Reshaping a nanobody against ycdL

The target is the isochorismatase family protein ycdL, from Pseudomonadota.

Target sequence: MLAKGSWDYQLVDELVPQPGDIVLPKPRYSGFFNTPLDSILRSRGIRHLVFTGIATNVCVESTLRDGFFLEYFGVVLEDATHQAGPKFAQKAALFNIETFFGWVSDVETFCDALSPTSFAHIA

Starting nanobody, numbered sequentially rather than by an antibody scheme: QLQLVESGGGLVQAGGSLRLSCTASGSTGLMGWFRQGPGKEREFVASIGWSGDRTYYVDSVKGRFTISRDNAKNTLYLQMNSLKSEDTAVYYCAAKPLFGGPPYFHWGKGTRVTVSS

Predicted complex (target, then binder):
């Protein structure tokens, strides 16, 4: 779990986990760091991840990059994420992701191009 | 397997212009240009995202080079203006498939640009 008062807890009061969703407390920004996320995804045969949420340059990027090092393949939906801080931080995060660690897409394009590949949504 | 073919390289005087093209054998996500000068490592020049909206440039070419793409033709362009001797390099087209698999670039064989004074 991130520290209390993280943007994840402040974004949506009405966003409630659905049946079958997994909610993981994370001690740092990365969703992989000291959590069972890797074990859960591997037990389900999941290798492809789609990312949304805030912040692009903090939780999203750190989790996507950890996933890349663990041989996951991540796409971030740029219209469903937002940076912490100034606009250049968004551009820098998306550059790193798109160039080195994964893909950048948008909701419409991703949904239209969706293959039969199983994806885990990381929010 | 994704194939990339560059064209448009050649000899040009300093201050001149060239337009490079790269045709892909299929649909691509991110596309970009890298270059390798004599005795140097391959360096990033410019990239453009799937929609054409995300563009990035290395500082040394900002304002002089323009990257664009035509997705109907699977073609990437680099308009190079106000060329300098330090732009002399082999220019490589790079691209990723749309989705799936490892996020690694596929590479063209390169096209040579020589800028003479």
């Amino acid at each position: 779990m991130l520290a209390k008062g993280s943007w994840d807890y402040q974004l949506v009061d009405e966003l409630v986990p659905q049946p079958g969703d997994i909610v993981l407390p994370k001690p740092r920004y990365s969703g992989f760091f000291n959590t069972p996320l890797d074990s859960i995804l591997r037990s389900r045969g999941i290798r492809h991840l789609v990312f949304t949420g805030i912040a692009t340059n903090v939780c999203v990027e750190s989790t996507l990059r950890d996933g890349f090092f663990l041989e996951y393949f991540g796409v971030v939906l740029e219209d469903a994420t937002h940076q912490a801080g100034p606009k250049f931080a968004q551009k820098a995060a998306l550059f790193n992701i798109e160039t080195f660690f994964g893909w950048v897409s948008d909701v419409e394009t991703f949904c239209d191009a969706l293959s039969p590949t199983s994806f885990a949504h990381i929010a | 397997q994704l194939q990339l073919v560059e064209s448009g390289g050649g000899l040009v005087q300093a201050g001149g212009s060239l337009r490079l093209s790269c045709t892909a054998s299929g649909s691509t996500g991110l596309m970009g240009w890298f270059r390798q000068g004599p005795g140097k490592e391959r360096e990033f020049v410019a990239s453009i995202g799937w929609s054409g909206d995300r563009t990035y440039y290395v500082d040394s070419v900002k304002g002089r080079f323009t990257i664009s793409r035509d997705n109907a033709k699977n073609t990437l362009y680099l308009q190079m203006n106000s060329l300098k001797s330090e732009d002399t390099a082999v220019y490589y087209c790079a691209a990723k498939p749309l989705f799936g698999g490892p996020p690694y670039f596929h590479w063209g064989k390169g096209t040579r640009v020589t800028v003479s004074s």

All structures and outcomes here are computed predictions, untested by experiment.

What happens when the binder takes L30K, R54Q, T55R and F105I? Its R54 forms salt bridges with target E78 and E98 and hydrogen-bonds to the backbone of target V104. L30 rests on target E98, T55 grazes target K91, and F105 meets target T99.

Prediction: The candidate ranks far lower than the start and cannot be placed reliably. Glutamine lacks the charge for those salt bridges, a plausible cause, though any of the mutations could contribute.

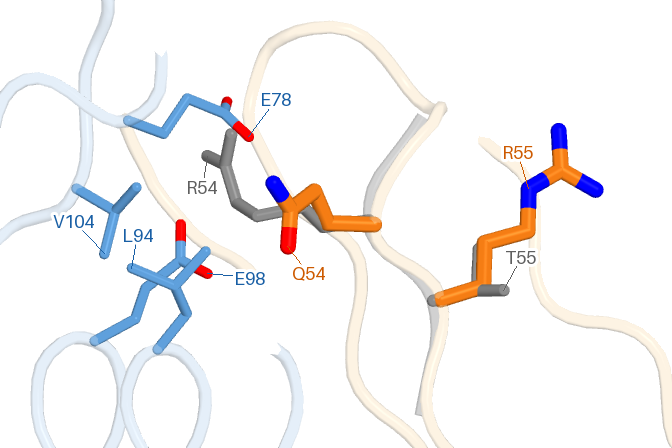
Binder R54Q and T55R, overlaid on the earlier pose, with old side chains gray, new ones orange, and target E78, L94, E98 and V104 blue. These views use one predicted model apiece and draw its polar contacts as dashes; the text counts only contacts that most of the models share.

How do L98Y, P102I and P103I fare? The backbone of binder L98 hydrogen-bonds to target W103, while the prolines lie against an aromatic patch that includes target F68, F73 and W103.

Prediction: The modelled interface deteriorates, leaving the pose uncertain. Isoleucine is hydrophobic too, so the prolines may matter for the shape they give the loop.

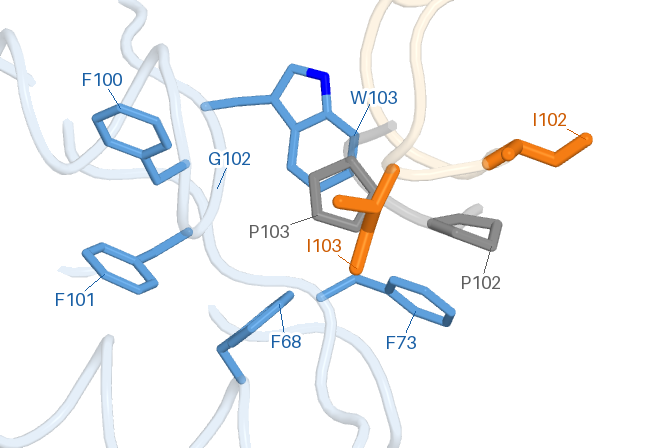
Binder P102I and P103I near target F68, F73, F101 and W103.

What about R54N, K96I and Y104L? Binder R54 pairs with the target glutamates, K96 hydrogen-bonds to the backbone of target E98 and G102, and Y104 leans on target F68.

Prediction: Predicted binding is much weaker, with no dependable placement. Asparagine cannot form salt bridges and isoleucine's side chain cannot donate hydrogen bonds, so lost polar anchors are a likely explanation.

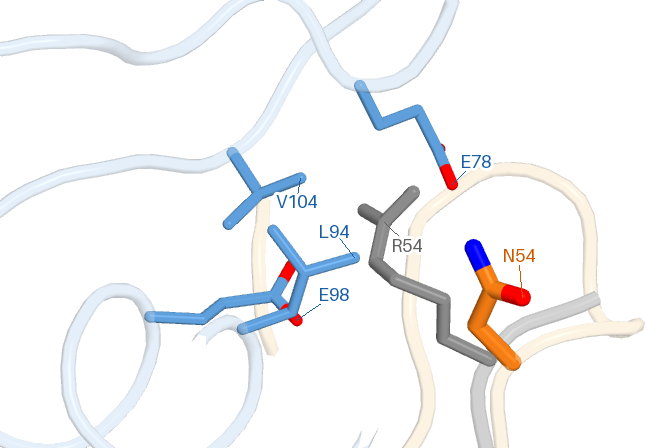
Binder R54N, overlaid on the earlier pose, with target E78, L94, E98 and V104.

Do P97G and F105L make a difference? Binder P97 bonds through its backbone to target W103, and F105 contacts target T99.

Prediction: The pair is predicted to be neutral, and the starting design stays. G97 keeps the backbone bond, which needs no side chain, while L105 loses contact. The pose shifts, bringing binder W50 onto target V104 and S105 but taking binder F44 off target F95, perhaps an even trade.

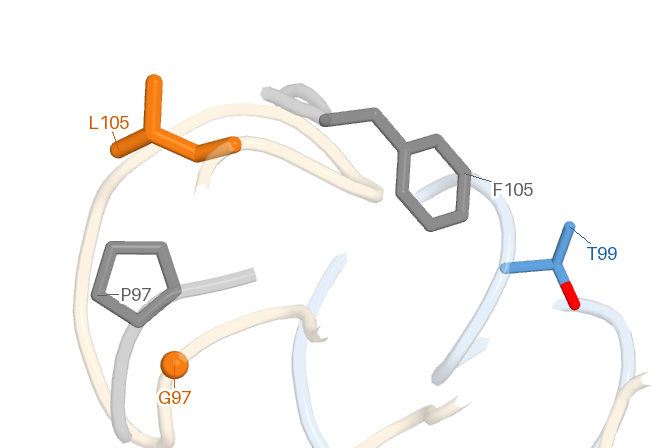
Binder P97G and F105L with target T99.

What does L98P do alone? The binder's leucine takes part through its backbone hydrogen bond to target W103.

Prediction: The modelled interface improves, making this the best design so far. P98 only brushes target W103, but neighbouring binder F99 gains target H48, F73 and G74 while leaving S105. Proline restricts the backbone and may help by repositioning that ring.

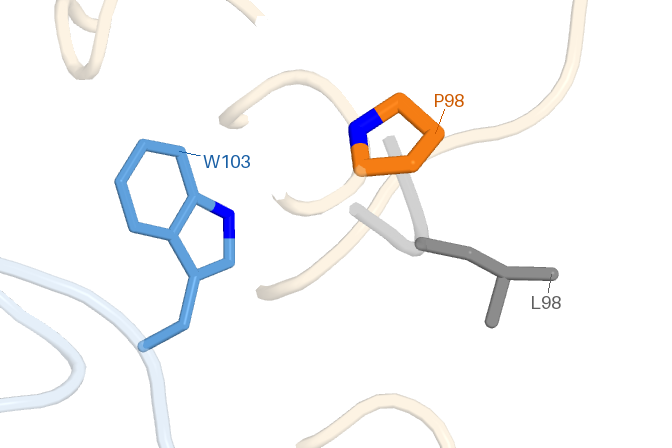
Binder L98P beside target W103.

With L98P carried forward, what follows from L30S, R54D, Y56E and F99H? Binder L30 touches target E98 and T99, R54 pairs with the glutamates, Y56 lies on target K91 and F95, and F99 nestles among target residues including V75 and W103.

Prediction: The set is predicted to be strongly deleterious, and no clear pose emerges. D54 would probably repel target E78 and E98, and the other mutations give up hydrophobic surface.

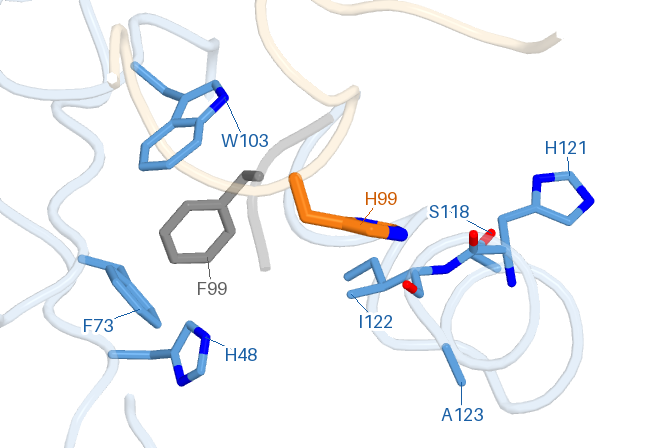
Binder F99H, overlaid on the earlier pose, with target H48, F73, W103 and I122.

Where do P98W, G100W, P103M and F105E lead? Binder P98 skims target W103, the G100 backbone bonds to target H48, P103 sits on the aromatic patch, and F105 meets target T99.

Prediction: This candidate ranks lower. W98 settles against target W103, but W100 hardly reaches it, and M103 and E105 make no lasting contact. The added bulk apparently fails to repay the lost packing.

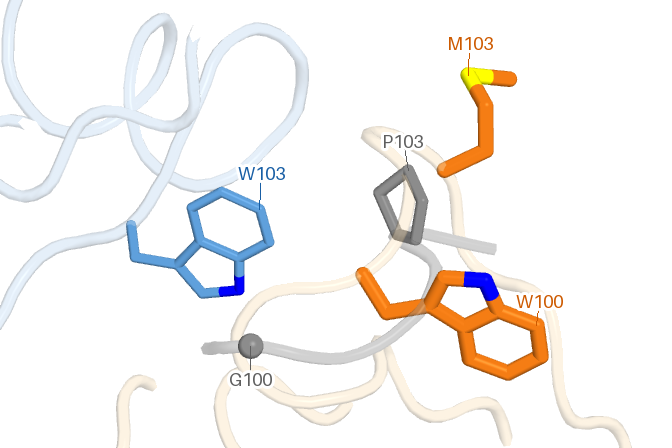
Binder P103M and G100W near target W103, with the old binder overlaid on the new pose.

What if the mutations are W50S, P98L, G100D and G101A? Binder G100 has its backbone bond to target H48. The others touch lightly: W50 at target E98 and T109, and P98 and G101 around target W103.

Prediction: Predicted binding is about the same, so none is kept. D100 grazes target T117, and binder F99 exchanges packing on target H48 for a backbone hydrogen bond. The replaced side chains may have been contributing little.

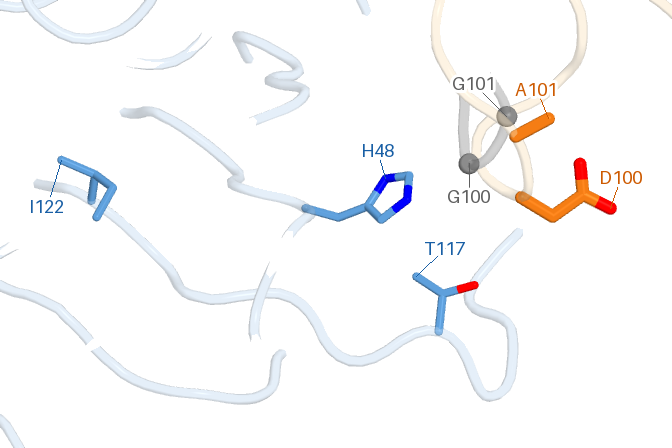
Binder G100D and G101A with target H48, T117 and I122.

How does the binder respond to G29P and G100P? G29 has no regular partner, and G100 bonds to target H48 through its backbone.

Prediction: The pair is predicted to strengthen binding and is carried forward. P100 keeps that bond and adds packing against target V75 and W103, while P29 just reaches W103. A nonpolar ring seems to suit this hydrophobic spot, although neither mutation is tested alone.

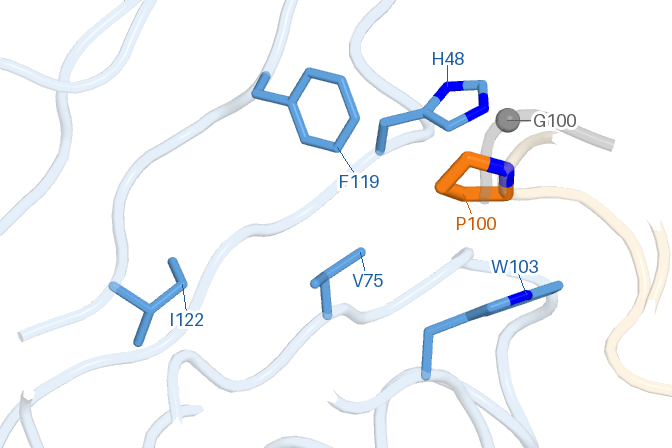
Binder G100P with target H48, V75, W103, F119 and I122.

What comes of Y56F, G101I and Y104Q? Binder Y56 packs against target K91 and F95 and hydrogen-bonds to their backbone. G101 lightly touches target H48, F73 and W103, and Y104 rests on target F68.

Prediction: The modelled interface deteriorates sharply. F56 retains the packing but has no hydroxyl for the hydrogen bonds, Q104 loses contact, and I101 only skims target W103. Both the missing hydroxyl and the missing ring could be responsible.

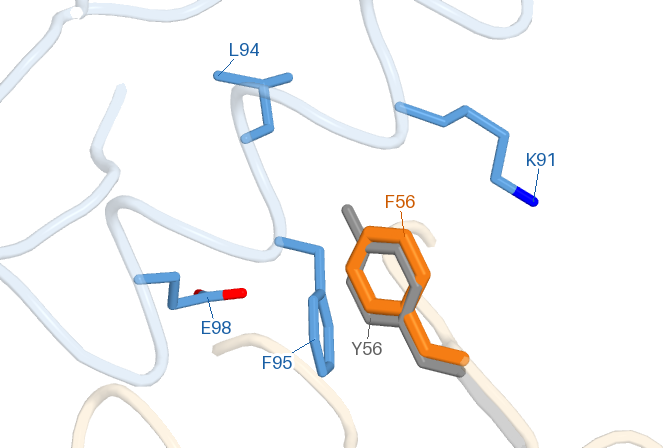
Binder Y56F with target K91, L94, F95 and E98.

And K96V, G101I and P103L? Binder K96 bonds to the backbone of target E98 and G102 and lies along target W103. G101 makes glancing contacts, and P103 sits on the aromatic patch.

Prediction: The candidate ranks far lower and has no reliable pose. Valine offers neither lysine's reach nor its amino group, which may explain part of the drop.

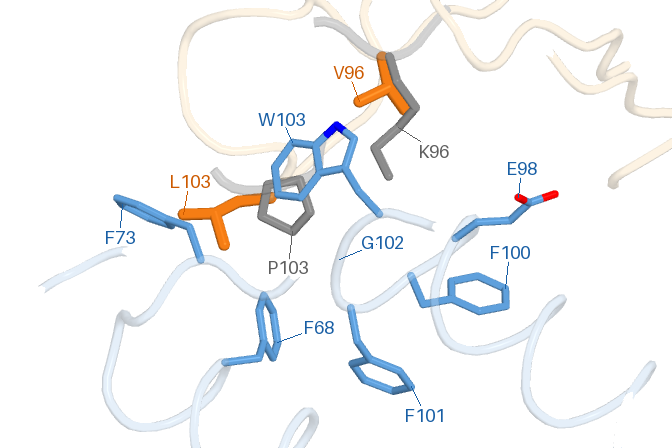
Binder P103L and K96V, overlaid on the earlier pose, with target F68, E98, G102 and W103.

How do K96N, P97Y and G101I compare? Binder K96 and G101 start with those same contacts, and P97 presses against target W103.

Prediction: Predicted binding is far weaker, with the placement unresolved. Asparagine can donate hydrogen bonds but may be too short to replace lysine, and the bulkier residues could crowd the loop.

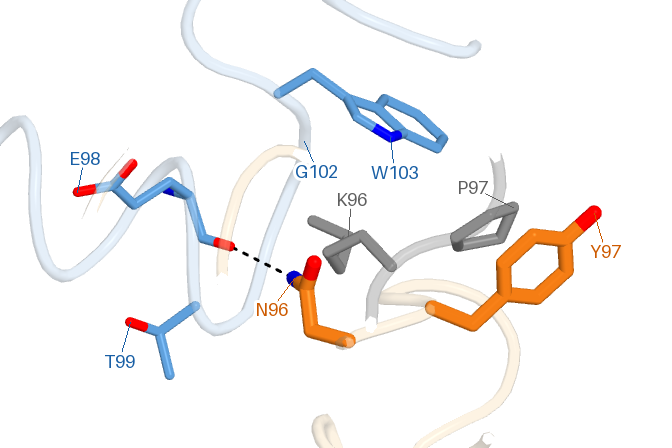
Binder K96N and P97Y with target E98, T99, G102 and W103.

What is the effect of L30M, K96F and P103V? Binder L30 touches target E98, K96 holds the target backbone, and P103 meets the aromatic patch.

Prediction: These mutations are predicted to weaken binding greatly, and the binder finds no convincing position. Phenylalanine supplies bulk without a side-chain donor, again suggesting a need for lysine's polar tip.

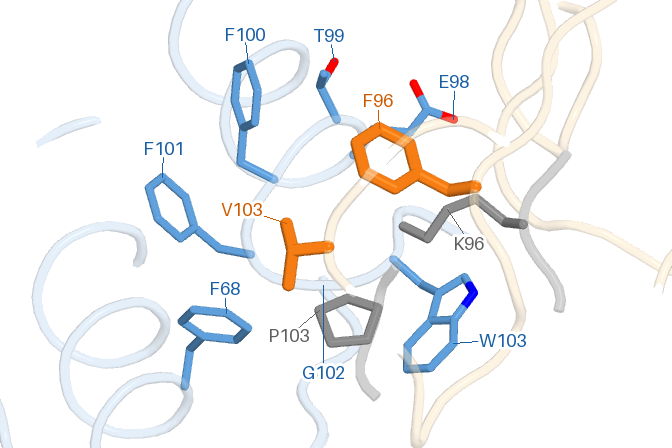
Binder K96F and P103V with target F68, E98, G102 and W103.

What do S51R, P97G and P100G bring? Binder S51 has no lasting contact, P97 lies on target W103, and P100 packs against target V75 and W103.

Prediction: The combination is predicted to be beneficial and becomes the best design so far. R51 forms salt bridges with target D106 and E108 and a hydrogen bond with target T109. The glycines make backbone bonds to target W103 and H48. Matching an acidic patch with a positive charge plausibly outweighs the lost proline packing.

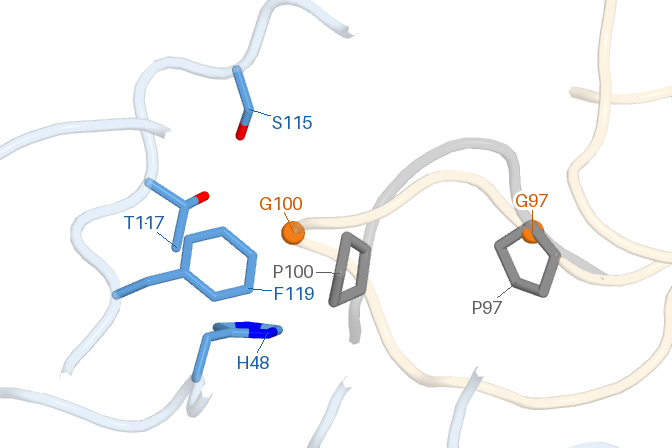
Binder P100G and P97G with target H48, S115, T117 and F119, the old binder overlaid on the new pose.

From there, what about W50G, F99L and G100P? Binder W50 rests on target T109, F99 contacts target V75, W103, S105, F110 and A113, and G100 bonds to target H48.

Prediction: The modelled interface deteriorates. P100 gains target V75, W103 and F119, but G50 loses contact and L99 merely brushes target W103. Losing the broad phenylalanine ring is the likeliest cost.

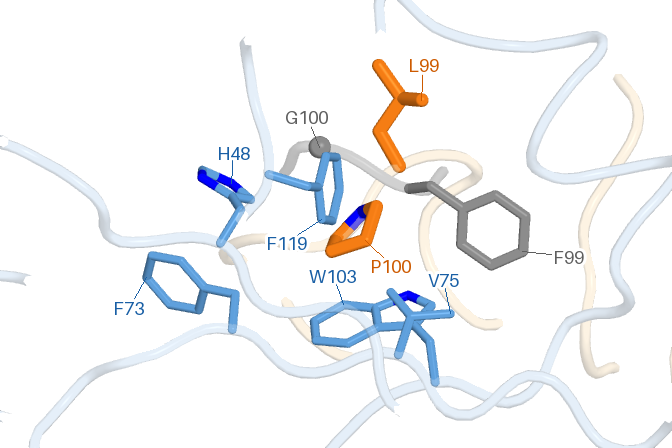
Binder G100P and F99L with target H48, V75, W103 and F119, the old binder overlaid on the new pose.

Does G100D alone change anything? The binder's glycine offers its backbone hydrogen bond to target H48.

Prediction: It ranks about level and is not adopted. D100 preserves that bond, adds another to target S115 and touches target T117. The cost of drawing a charged group out of water may cancel those gains.

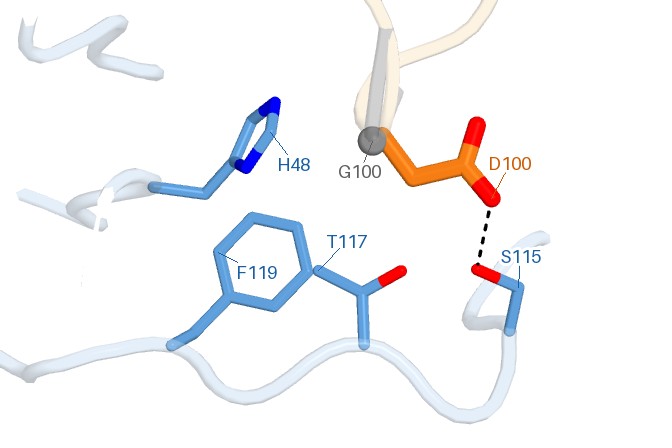
Binder G100D with target H48, S115, T117 and F119.

How do P29L, L30F, W50G and G100P work together? Binder P29 contacts target W103, L30 target E98, W50 target T109, and G100 target H48.

Prediction: Predicted binding is stronger, and the mutations are kept. L29 spans target W103 and S105, F30 stays on target E98, and G50 loses contact. P100 fits against target H48, F73, V75, W103 and F119, while binder F99 gains target T117 and F119. Since W50G and G100P ranked lower alongside F99L, the difference probably lies in retaining F99, in the larger residues at 29 and 30, or both.

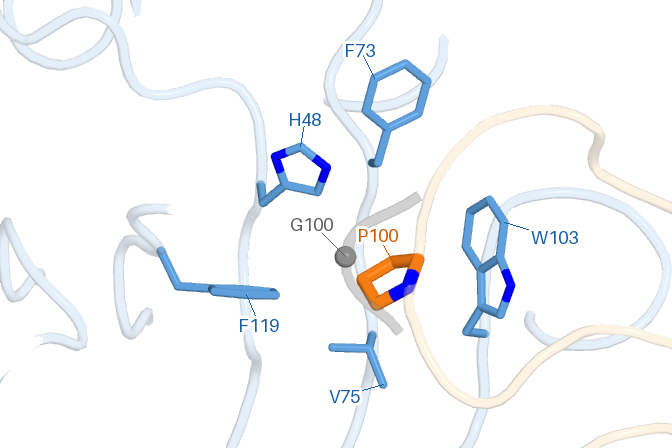
Binder G100P with target H48, F73, V75, W103 and F119, the old binder overlaid on the new pose.

What happens with R54H, Y56Q, P98V and Y104V? Binder R54 bridges the glutamates, Y56 holds target K91 and F95, P98 grazes target A113, and Y104 now covers target F68, F73 and W103.

Prediction: The candidate ranks far lower, without a trustworthy pose. Histidine is shorter than arginine and mostly uncharged, and both tyrosine rings are gone, so charge pairing and packing probably suffer together.

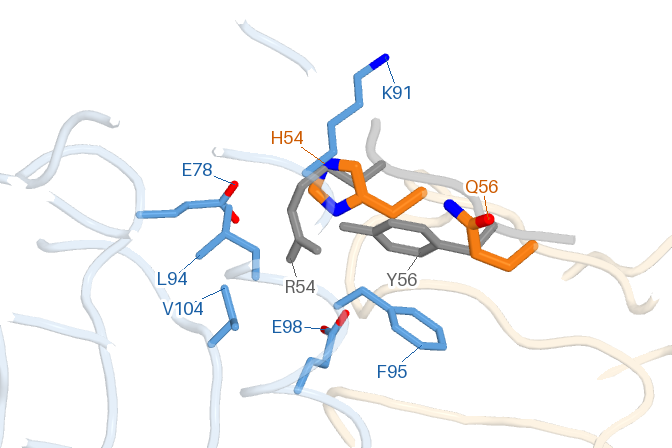
Binder Y56Q and R54H with target E78, K91, F95 and E98.

The best design overall carries G29L, L30F, W50G, S51R, P97G, L98P and G100P. It ranks far higher than the start, and its interface is predicted with confidence.

Final sequence: QLQLVESGGGLVQAGGSLRLSCTASGSTLFMGWFRQGPGKEREFVASIGGRGDRTYYVDSVKGRFTISRDNAKNTLYLQMNSLKSEDTAVYYCAAKGPFPGPPYFHWGKGTRVTVSS

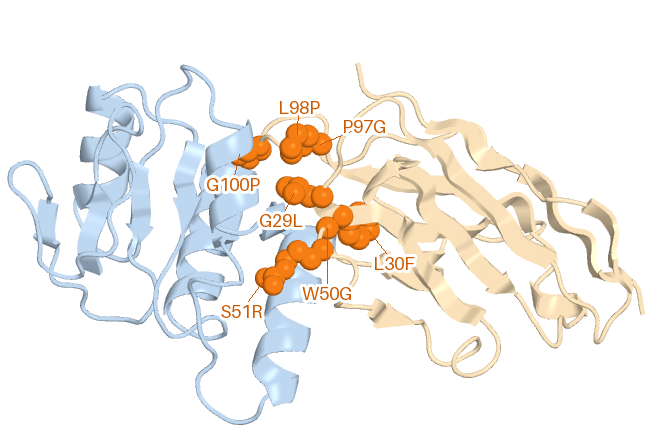
The final complex, with the target pale blue, the binder pale orange, and side chains that differ from the start as orange spheres.

Against ycdL, the predictions favor long, positive side chains at binder positions 51, 54 and 96. R54 pairs with target E78 and E98, and K96 reaches the backbone of target E98 and G102. R51 lies against target E78 and D106, although its earlier salt bridges are absent from the final model. Position 56 appears to need tyrosine, with a ring to pack against target K91 and F95 and a hydroxyl to bond to their backbone.

For the hydrophobic surface around target F68, F73, V75, W103 and F119, the predictions favor binder aromatics at 99 and 104, supported by L29 and prolines at 98, 100 and 102. Only L98P shows its benefit in isolation. Position 100 depends on its surroundings, and the tryptophan at 50 seems dispensable.

The predictions argue against removing the charge at binder 54 or 96, or replacing the tyrosines at 56 or 104: every candidate that does so ranks far lower. Those replacing F99 or P103 also fall, though P103 has no clear contact in the final model. All these changes come with other mutations, so each position's share of the loss remains an inference.